User: A methionine on a target helix meets the nanobody's CDR1, CDR3 and framework at once. The target is the RQC P-site tRNA stabilizing factor of Eubacteriales, with residues numbered sequentially along each chain.

Target: MRLDRWLKVSRLIRRRPIATNMCWGGRVKLNDVPAKPSAQVKVGDVIEVNYGRRLLRVQVEMVQESMPPQLAPMMYKVLYEHREPEPLEFYD

Starting nanobody: QVQLQESGGGLVQAGGSLRLSCAASEHPSRLSAMGWFRQAPGKEREFVAAINWSGDITYYADSVKGRFTISRDNAKRTQYLQMSSLKPEDTAVYYCAARGRNVVVSSDDGLDYWGQGTQVTVSS

A model of the two together, with the target as the first chain:
Amino acid sequence: MRLDRWLKVSRLIRRRPIATNMCWGGRVKLNDVPAKPSAQVKVGDVIEVNYGRRLLRVQVEMVQESMPPQLAPMMYKVLYEHREPEPLEFYD
Amino acid sequence: QVQLQESGGGLVQAGGSLRLSCAASEHPSRLSAMGWFRQAPGKEREFVAAINWSGDITYYADSVKGRFTISRDNAKRTQYLQMSSLKPEDTAVYYCAARGRNVVVSSDDGLDYWGQGTQVTVSS
């Protein structure tokens, strides 16, 4: 499955075009390497997303073409999260 | 702080059944989903089943569809995995997992919880 699609299905990045742009912008790493939106994702891969004031590192648990939003968090295990304090920031 | 405790694992003959339980230690009001993963020796951990907090949305791995049923008892803060028609390939350590809400903002909403695991062994 493409990285940008996986990011959308997992709800880590809610919209596909934003996921694509973040990959091209170097804000997404796949196994510690900045990755193209077309990079293939498999179970066990490590994905790091830089939202700006938030950095999230996850391990892929599921690769599915669709997932109910309420179950999307089951698609990954959080390995690491860093969040800068105030001011409050909701998005990058 | 949520702690998860699995129970119900054991040895069973092929074709048999087991019911796994996972009890949460505290109010899980920040949780959005719960589920089960399993890991056989020498293999990567794999997804088994998930259920949302309200109990009305479920999802199963293809390898267990039709044989396993996930459910919740909200009054007991417990989820269950009913396993039927068990095969030797189902032999693994089964882990209960719970996830916080998947929305931008606080670390409390992103918390992951895992149990210690319970062994299920299916003999032929």

Expert: That is the target's Met74, in a hydrophobic patch with Leu71. All structures and binding outcomes here are predicted by modelling, not measured.

User: How do A50H and Y59V fare in the nanobody's CDR2? Ala50 touches target Leu71, while Tyr59 lies against target Met62, Gln64 and Met67 and hydrogen-bonds to Gln64.

Expert: Predicted binding is much weaker, with no reliable pose. Polar histidine may suit this greasy patch poorly, and valine lacks tyrosine's reach.

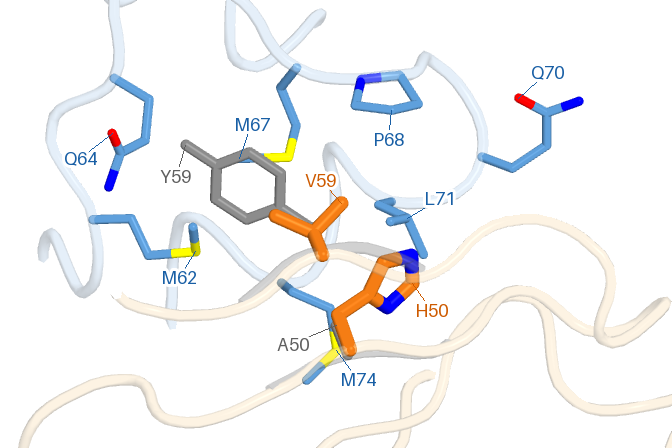
Y59V and A50H near target Met62, Gln64 and Leu71, with old side chains gray, new ones orange and target residues blue. Throughout, dashed lines are the polar contacts of just the one model drawn; a bond that most other predictions lack is treated as absent in the text.

User: And I57F with S107V? Ile57 rests on target Pro68 and Leu71; Ser107 has no lasting contact.

Expert: Computed binding goes down and the pose is uncertain. A rigid ring may fit less well than isoleucine.

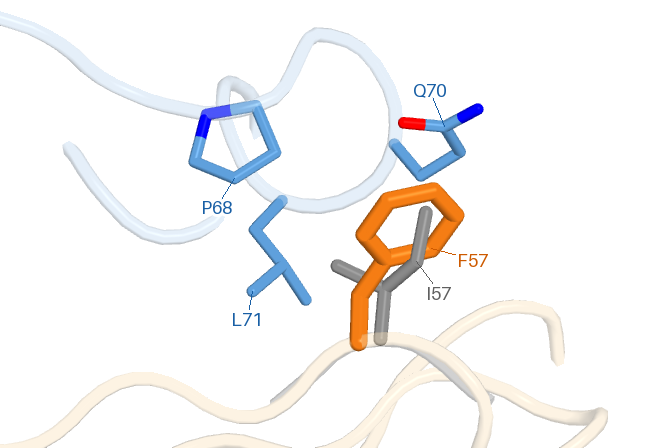
I57F beside target Pro68, Gln70 and Leu71.

User: What about I57L there, plus G35S, where glycine grazes target Met74?

Expert: The pair is predicted to be very damaging, leaving no dependable model. Different branching or crowding near Met74 could be responsible.

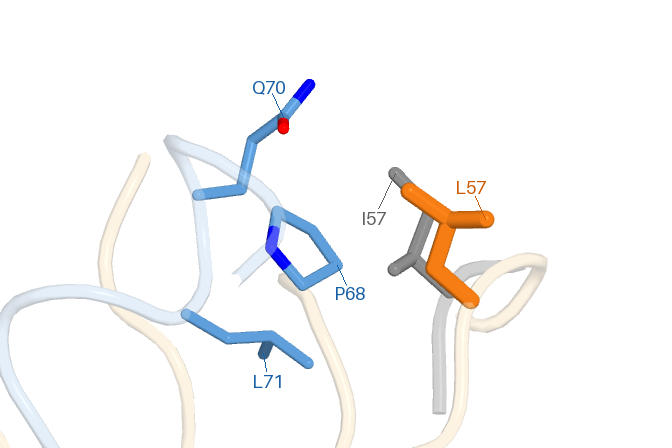
I57L beside target Pro68, Gln70 and Leu71.

User: Take N52R and D112L. Asn52 touches target Gln70, and Asp112 hydrogen-bonds to the backbone of target Val78.

Expert: Predicted binding is weaker, and placement is doubtful. Leucine's side chain cannot hydrogen-bond, and arginine may be too long.

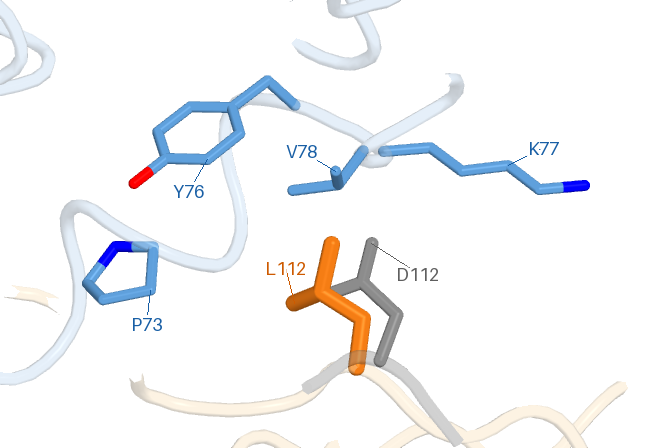
D112L near target Lys77 and Val78.

User: And A50L with D109Q? Ala50 reaches only target Leu71, and Asp109 has no steady partner.

Expert: Computed binding goes up, making this variant the current lead. Leu50 spans the target's Met62, Met67, Leu71 and Met74, while Gln109 stays free. Filling that hydrophobic patch is the likely reason, though neither replacement is tested alone.

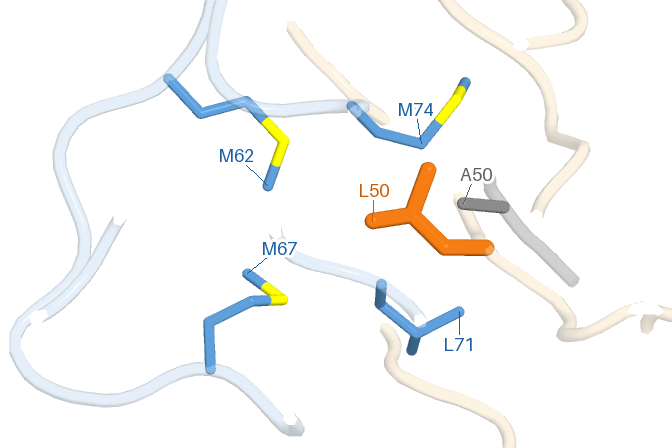
A50L among target Met62, Met67, Leu71 and Met74.

User: What if that lead takes G35S and V103K? Gly35 skims target Met74, and Val103 brushes target Arg54, Leu56 and Val78.

Expert: Predicted binding is far weaker, without a trustworthy pose. Lysine might be repelled by Arg54, but Ser35 is also a suspect.

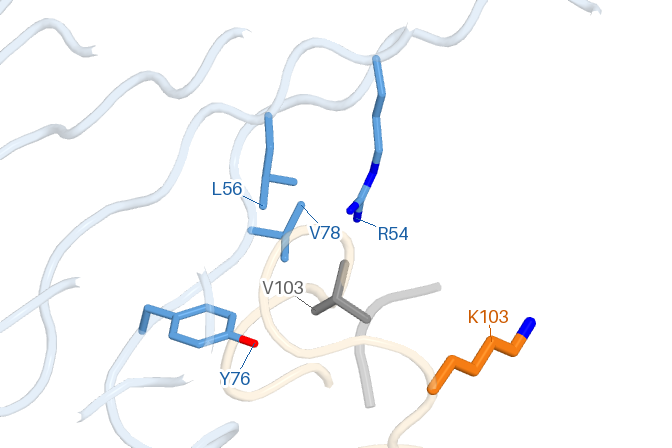
V103K near target Arg54, Leu56 and Val78.

User: Suppose those positions take G35V and V103Y, alongside V105E and D112Q. Val105 touches target Arg83, and Asp112 now meets target Lys77.

Expert: Computed binding goes down sharply, and no pose is convincing. Added bulk at 35 or 103 may hinder a close approach.

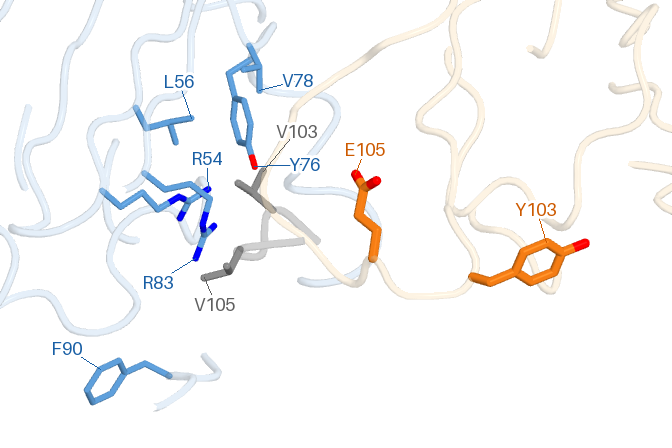
V103Y and V105E near target Arg54, Leu56 and Arg83.

User: How about L50A, N52S, W53G and V105S? Leu50 fills the methionine patch, Asn52 hydrogen-bonds to target Gln70, Trp53 lacks a regular partner, and Val105 meets target Arg83.

Expert: The set is predicted to be tolerated, with little change, and the lead stays. Ala50 keeps only Leu71, Ser52 grazes Gln70 and Leu71, and positions 53 and 105 hold no steady contact. Framework Phe37 and Trp114 regain target Glu61 and Lys77, perhaps compensating.

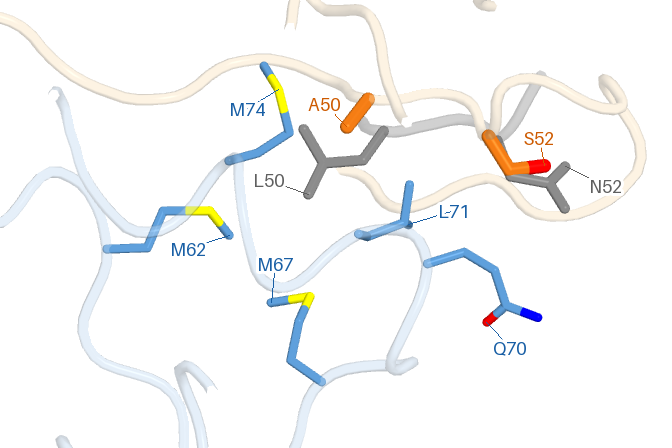
L50A and N52S near target Met62, Gln70 and Leu71.

User: And M34Y with N52L? Met34 lightly touches target Met74, and Asn52 bonds to target Gln70.

Expert: Predicted binding is much weaker, with the pose unresolved. Serine also loses that bond yet is tolerated, so bulk or greasiness seems a likelier cause.

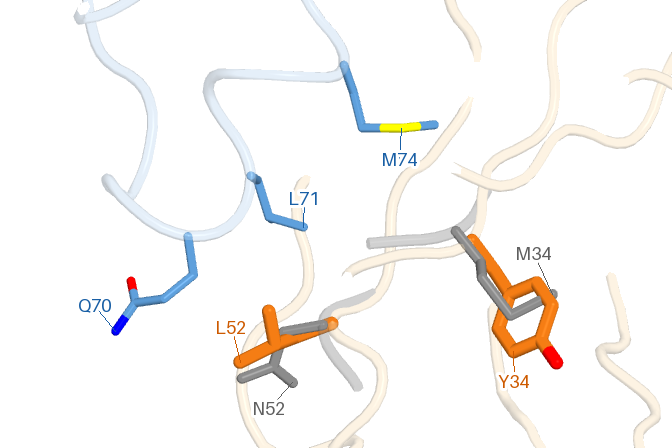
N52L and M34Y near target Gln70, Leu71 and Met74.

User: What do T58S and Y59F do? Thr58 skims target Leu71. Tyr59 touches target Met67 and hydrogen-bonds to target Gln64 and the Ser66 backbone.

Expert: Computed binding goes down, with an unreliable pose. Phenylalanine keeps the ring but lacks the hydroxyl, suggesting that polar tip helps, though Ser58 may contribute.

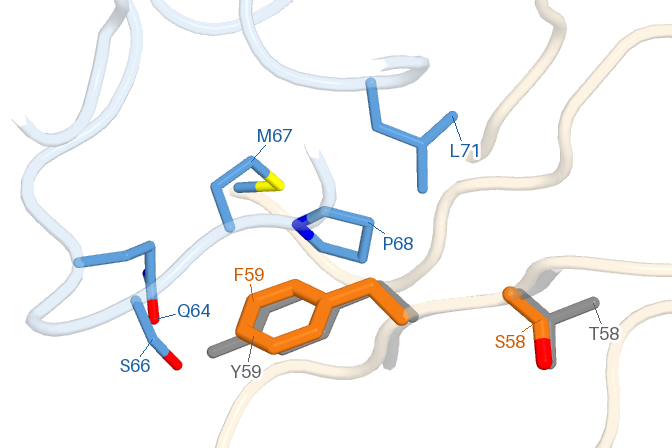
Y59F and T58S near target Gln64, Ser66 and Leu71.

User: And S32A with V105A? Ser32 brushes target Gln70, and Val105 leans on target Arg83.

Expert: Both together are predicted to be tolerated, leaving the lead unchanged. Ala32 still brushes Gln70, while Ala105 loses Arg83, apparently a dispensable contact here.

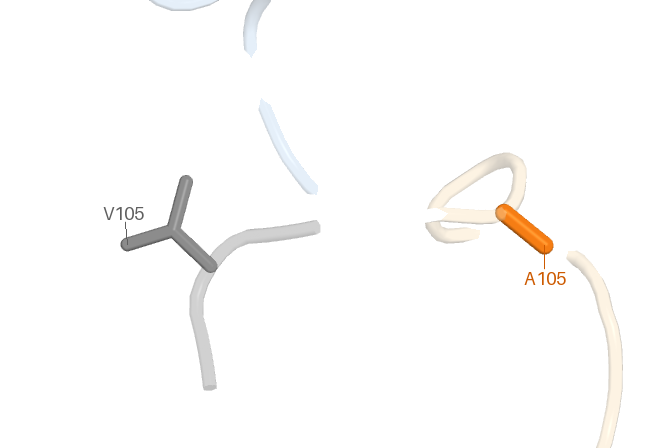
V105A, with no target residue near enough to draw.

User: Consider M34L, N52S, R101L and G110I. Met34 grazes target Met74, Asn52 bonds to target Gln70, and Arg101 and Gly110 have no stable contacts.

Expert: The combination is predicted to be advantageous and becomes the current lead. Ile110 settles against the target's Val78 and Glu81, and the binder's Ser32 hydrogen-bonds to the Gln70 backbone. Leu34, Ser52 and Leu101 touch the target only lightly. Isoleucine's new packing is a plausible cause, but it is not isolated.

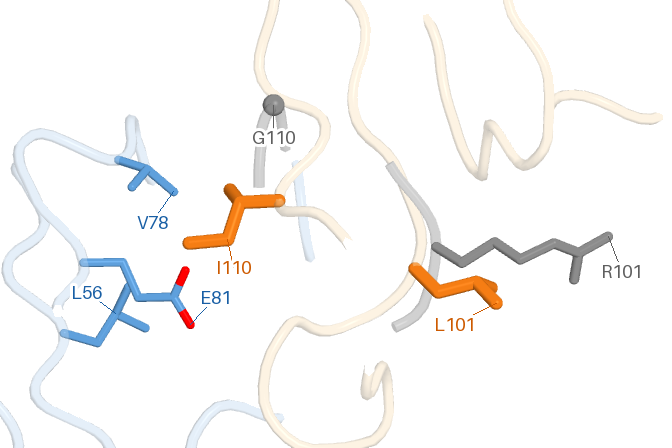
G110I and R101L, with target Leu56, Val78 and Glu81.

User: What about G35A, R99G, N102S and D108S? Gly35 skims target Met74, and Asp108 target Arg54. Arg99 lies on target Pro73 and Met74 and bonds to the Tyr76 backbone; Asn102 bonds to the backbone of target Arg11.

Expert: Predicted binding is far weaker, and no pose is credible. Glycine removes the side chain at 99 entirely, probably a costly loss.

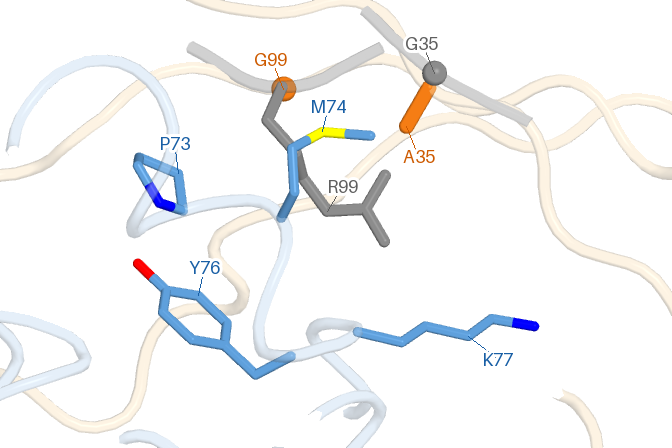
R99G and G35A near target Pro73, Met74 and Tyr76.

User: And R99M and N102L at those sites, with L34R and V103Q? Leu34 grazes target Met74, and Val103's backbone bonds to target Arg54.

Expert: Computed binding goes down steeply, with placement unclear. Methionine lacks arginine's hydrogen-bonding head, and Arg34 may disturb the nanobody's core, where this position usually points.

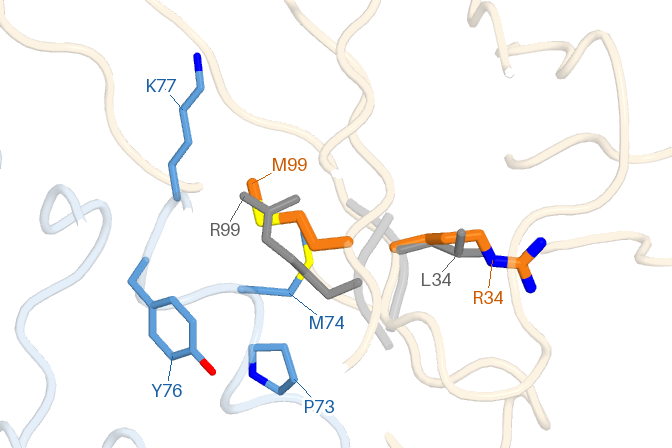
R99M and L34R near target Pro73, Met74 and Tyr76.

User: Take S32R, G35S, I57V and Y59L. Ser32 bonds to target Gln70 and Gly35 skims target Met74. Ile57 covers target Pro68 and Leu71, and Tyr59 target Met62, Gln64 and Met67.

Expert: These are predicted to be severely damaging, with no settled pose. Smaller side chains at 57 and 59 may cover less surface. Every variant replacing Gly35 has also fared badly, though always with other changes.

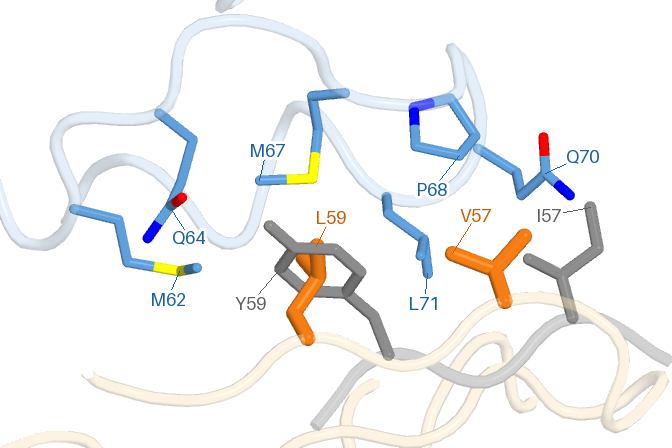
Y59L and I57V near target Met62, Met67, Pro68 and Leu71.

User: How about N102D and D108G? Asn102 touches target Arg11 and bonds to its backbone; Asp108 brushes target Arg54.

Expert: Predicted binding is stronger, so this is now the current lead. Asp102 still touches Arg11 and forms a salt bridge with target Arg14, while Gly108's backbone hydrogen-bonds to target Arg83. The binder's Arg99 and Val103 gain packing against target Tyr76. A negative charge likely suits this arginine-rich loop, and glycine may let CDR3 bend closer.

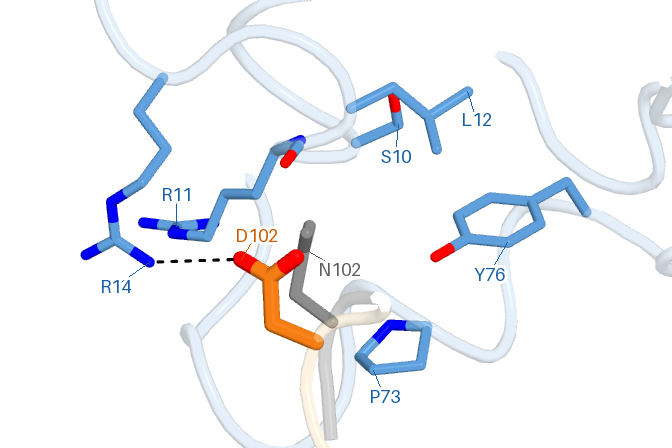
N102D near target Arg11, Leu12 and Arg14.

User: And L50G with Y59N? Leu50 contacts target Met62, Leu71 and Met74; Tyr59 contacts target Met62, Gln64 and Met67.

Expert: Computed binding goes down a long way. Gly50 hardly reaches Leu71, and Asn59 touches only Met67 and Pro68. Shrinking both probably leaves the hydrophobic patch underfilled, which a new salt bridge from Arg99 to target Glu61 does not offset.

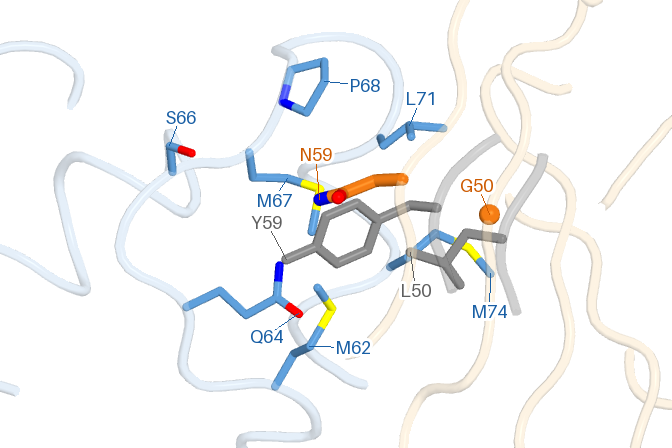
Y59N and L50G near target Met62, Met67 and Leu71.

User: What of I51Y and D102L? Ile51 skims target Leu71, and Asp102 meets target Arg11 and pairs with Arg14.

Expert: Predicted binding is much weaker, with the pose in doubt. Leucine cannot form the salt bridge, and tyrosine may crowd CDR2.

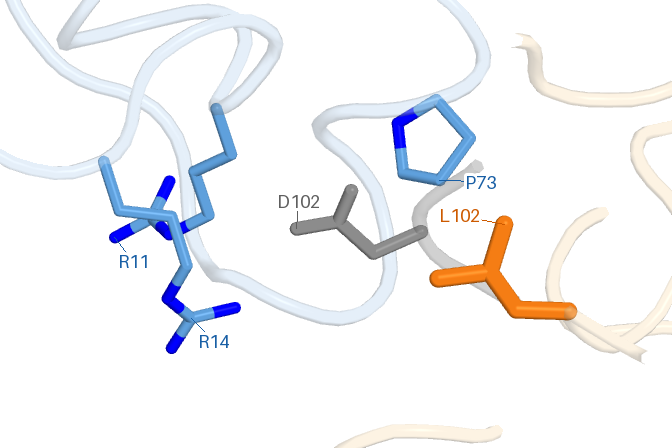
D102L near target Arg11, Arg14 and Pro73.

User: Which design comes out best, and what does this target want?

Expert: The best carries M34L, A50L, N52S, R101L, N102D, D108G, D109Q and G110I. Its predicted binding is far stronger than the start's, with moderate confidence in the interface.

Its sequence: QVQLQESGGGLVQAGGSLRLSCAASEHPSRLSALGWFRQAPGKEREFVALISWSGDITYYADSVKGRFTISRDNAKRTQYLQMSSLKPEDTAVYYCAARGLDVVVSSGQILDYWGQGTQVTVSS

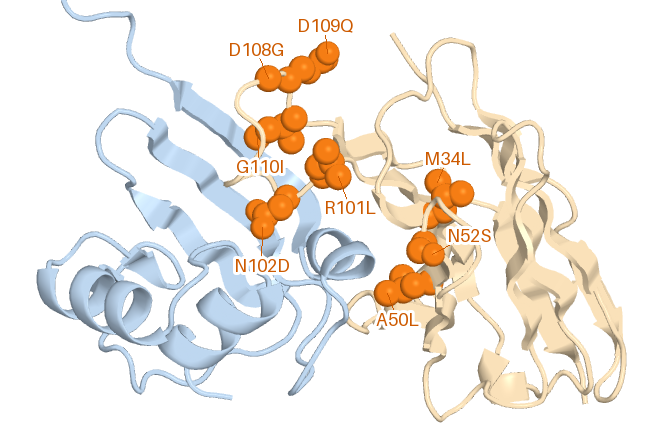
The whole complex, target pale blue and binder pale orange, with side chains changed from the start as orange spheres.

The predictions favor hydrophobic cover over the target's Met62, Met67, Leu71 and Met74, supplied by Leu50, Ile57 and Tyr59 with framework Phe37 and Phe47. Along CDR3, they favor long, hydrogen-bonding Arg99 against target Pro73 to Tyr76, an acid at 102 facing target Arg14, flexible glycine at 108, and an aliphatic side chain at 110 and aspartate at 112 beside target Val78. Since replacements always come in groups, these preferences are inferences. The predictions argue against any side chain at 35, large residues at 34 and 52 such as tyrosine at the former or arginine at either, bulky or polar substitutes for Val103, leucine at 102, and giving up Tyr59 or Arg99.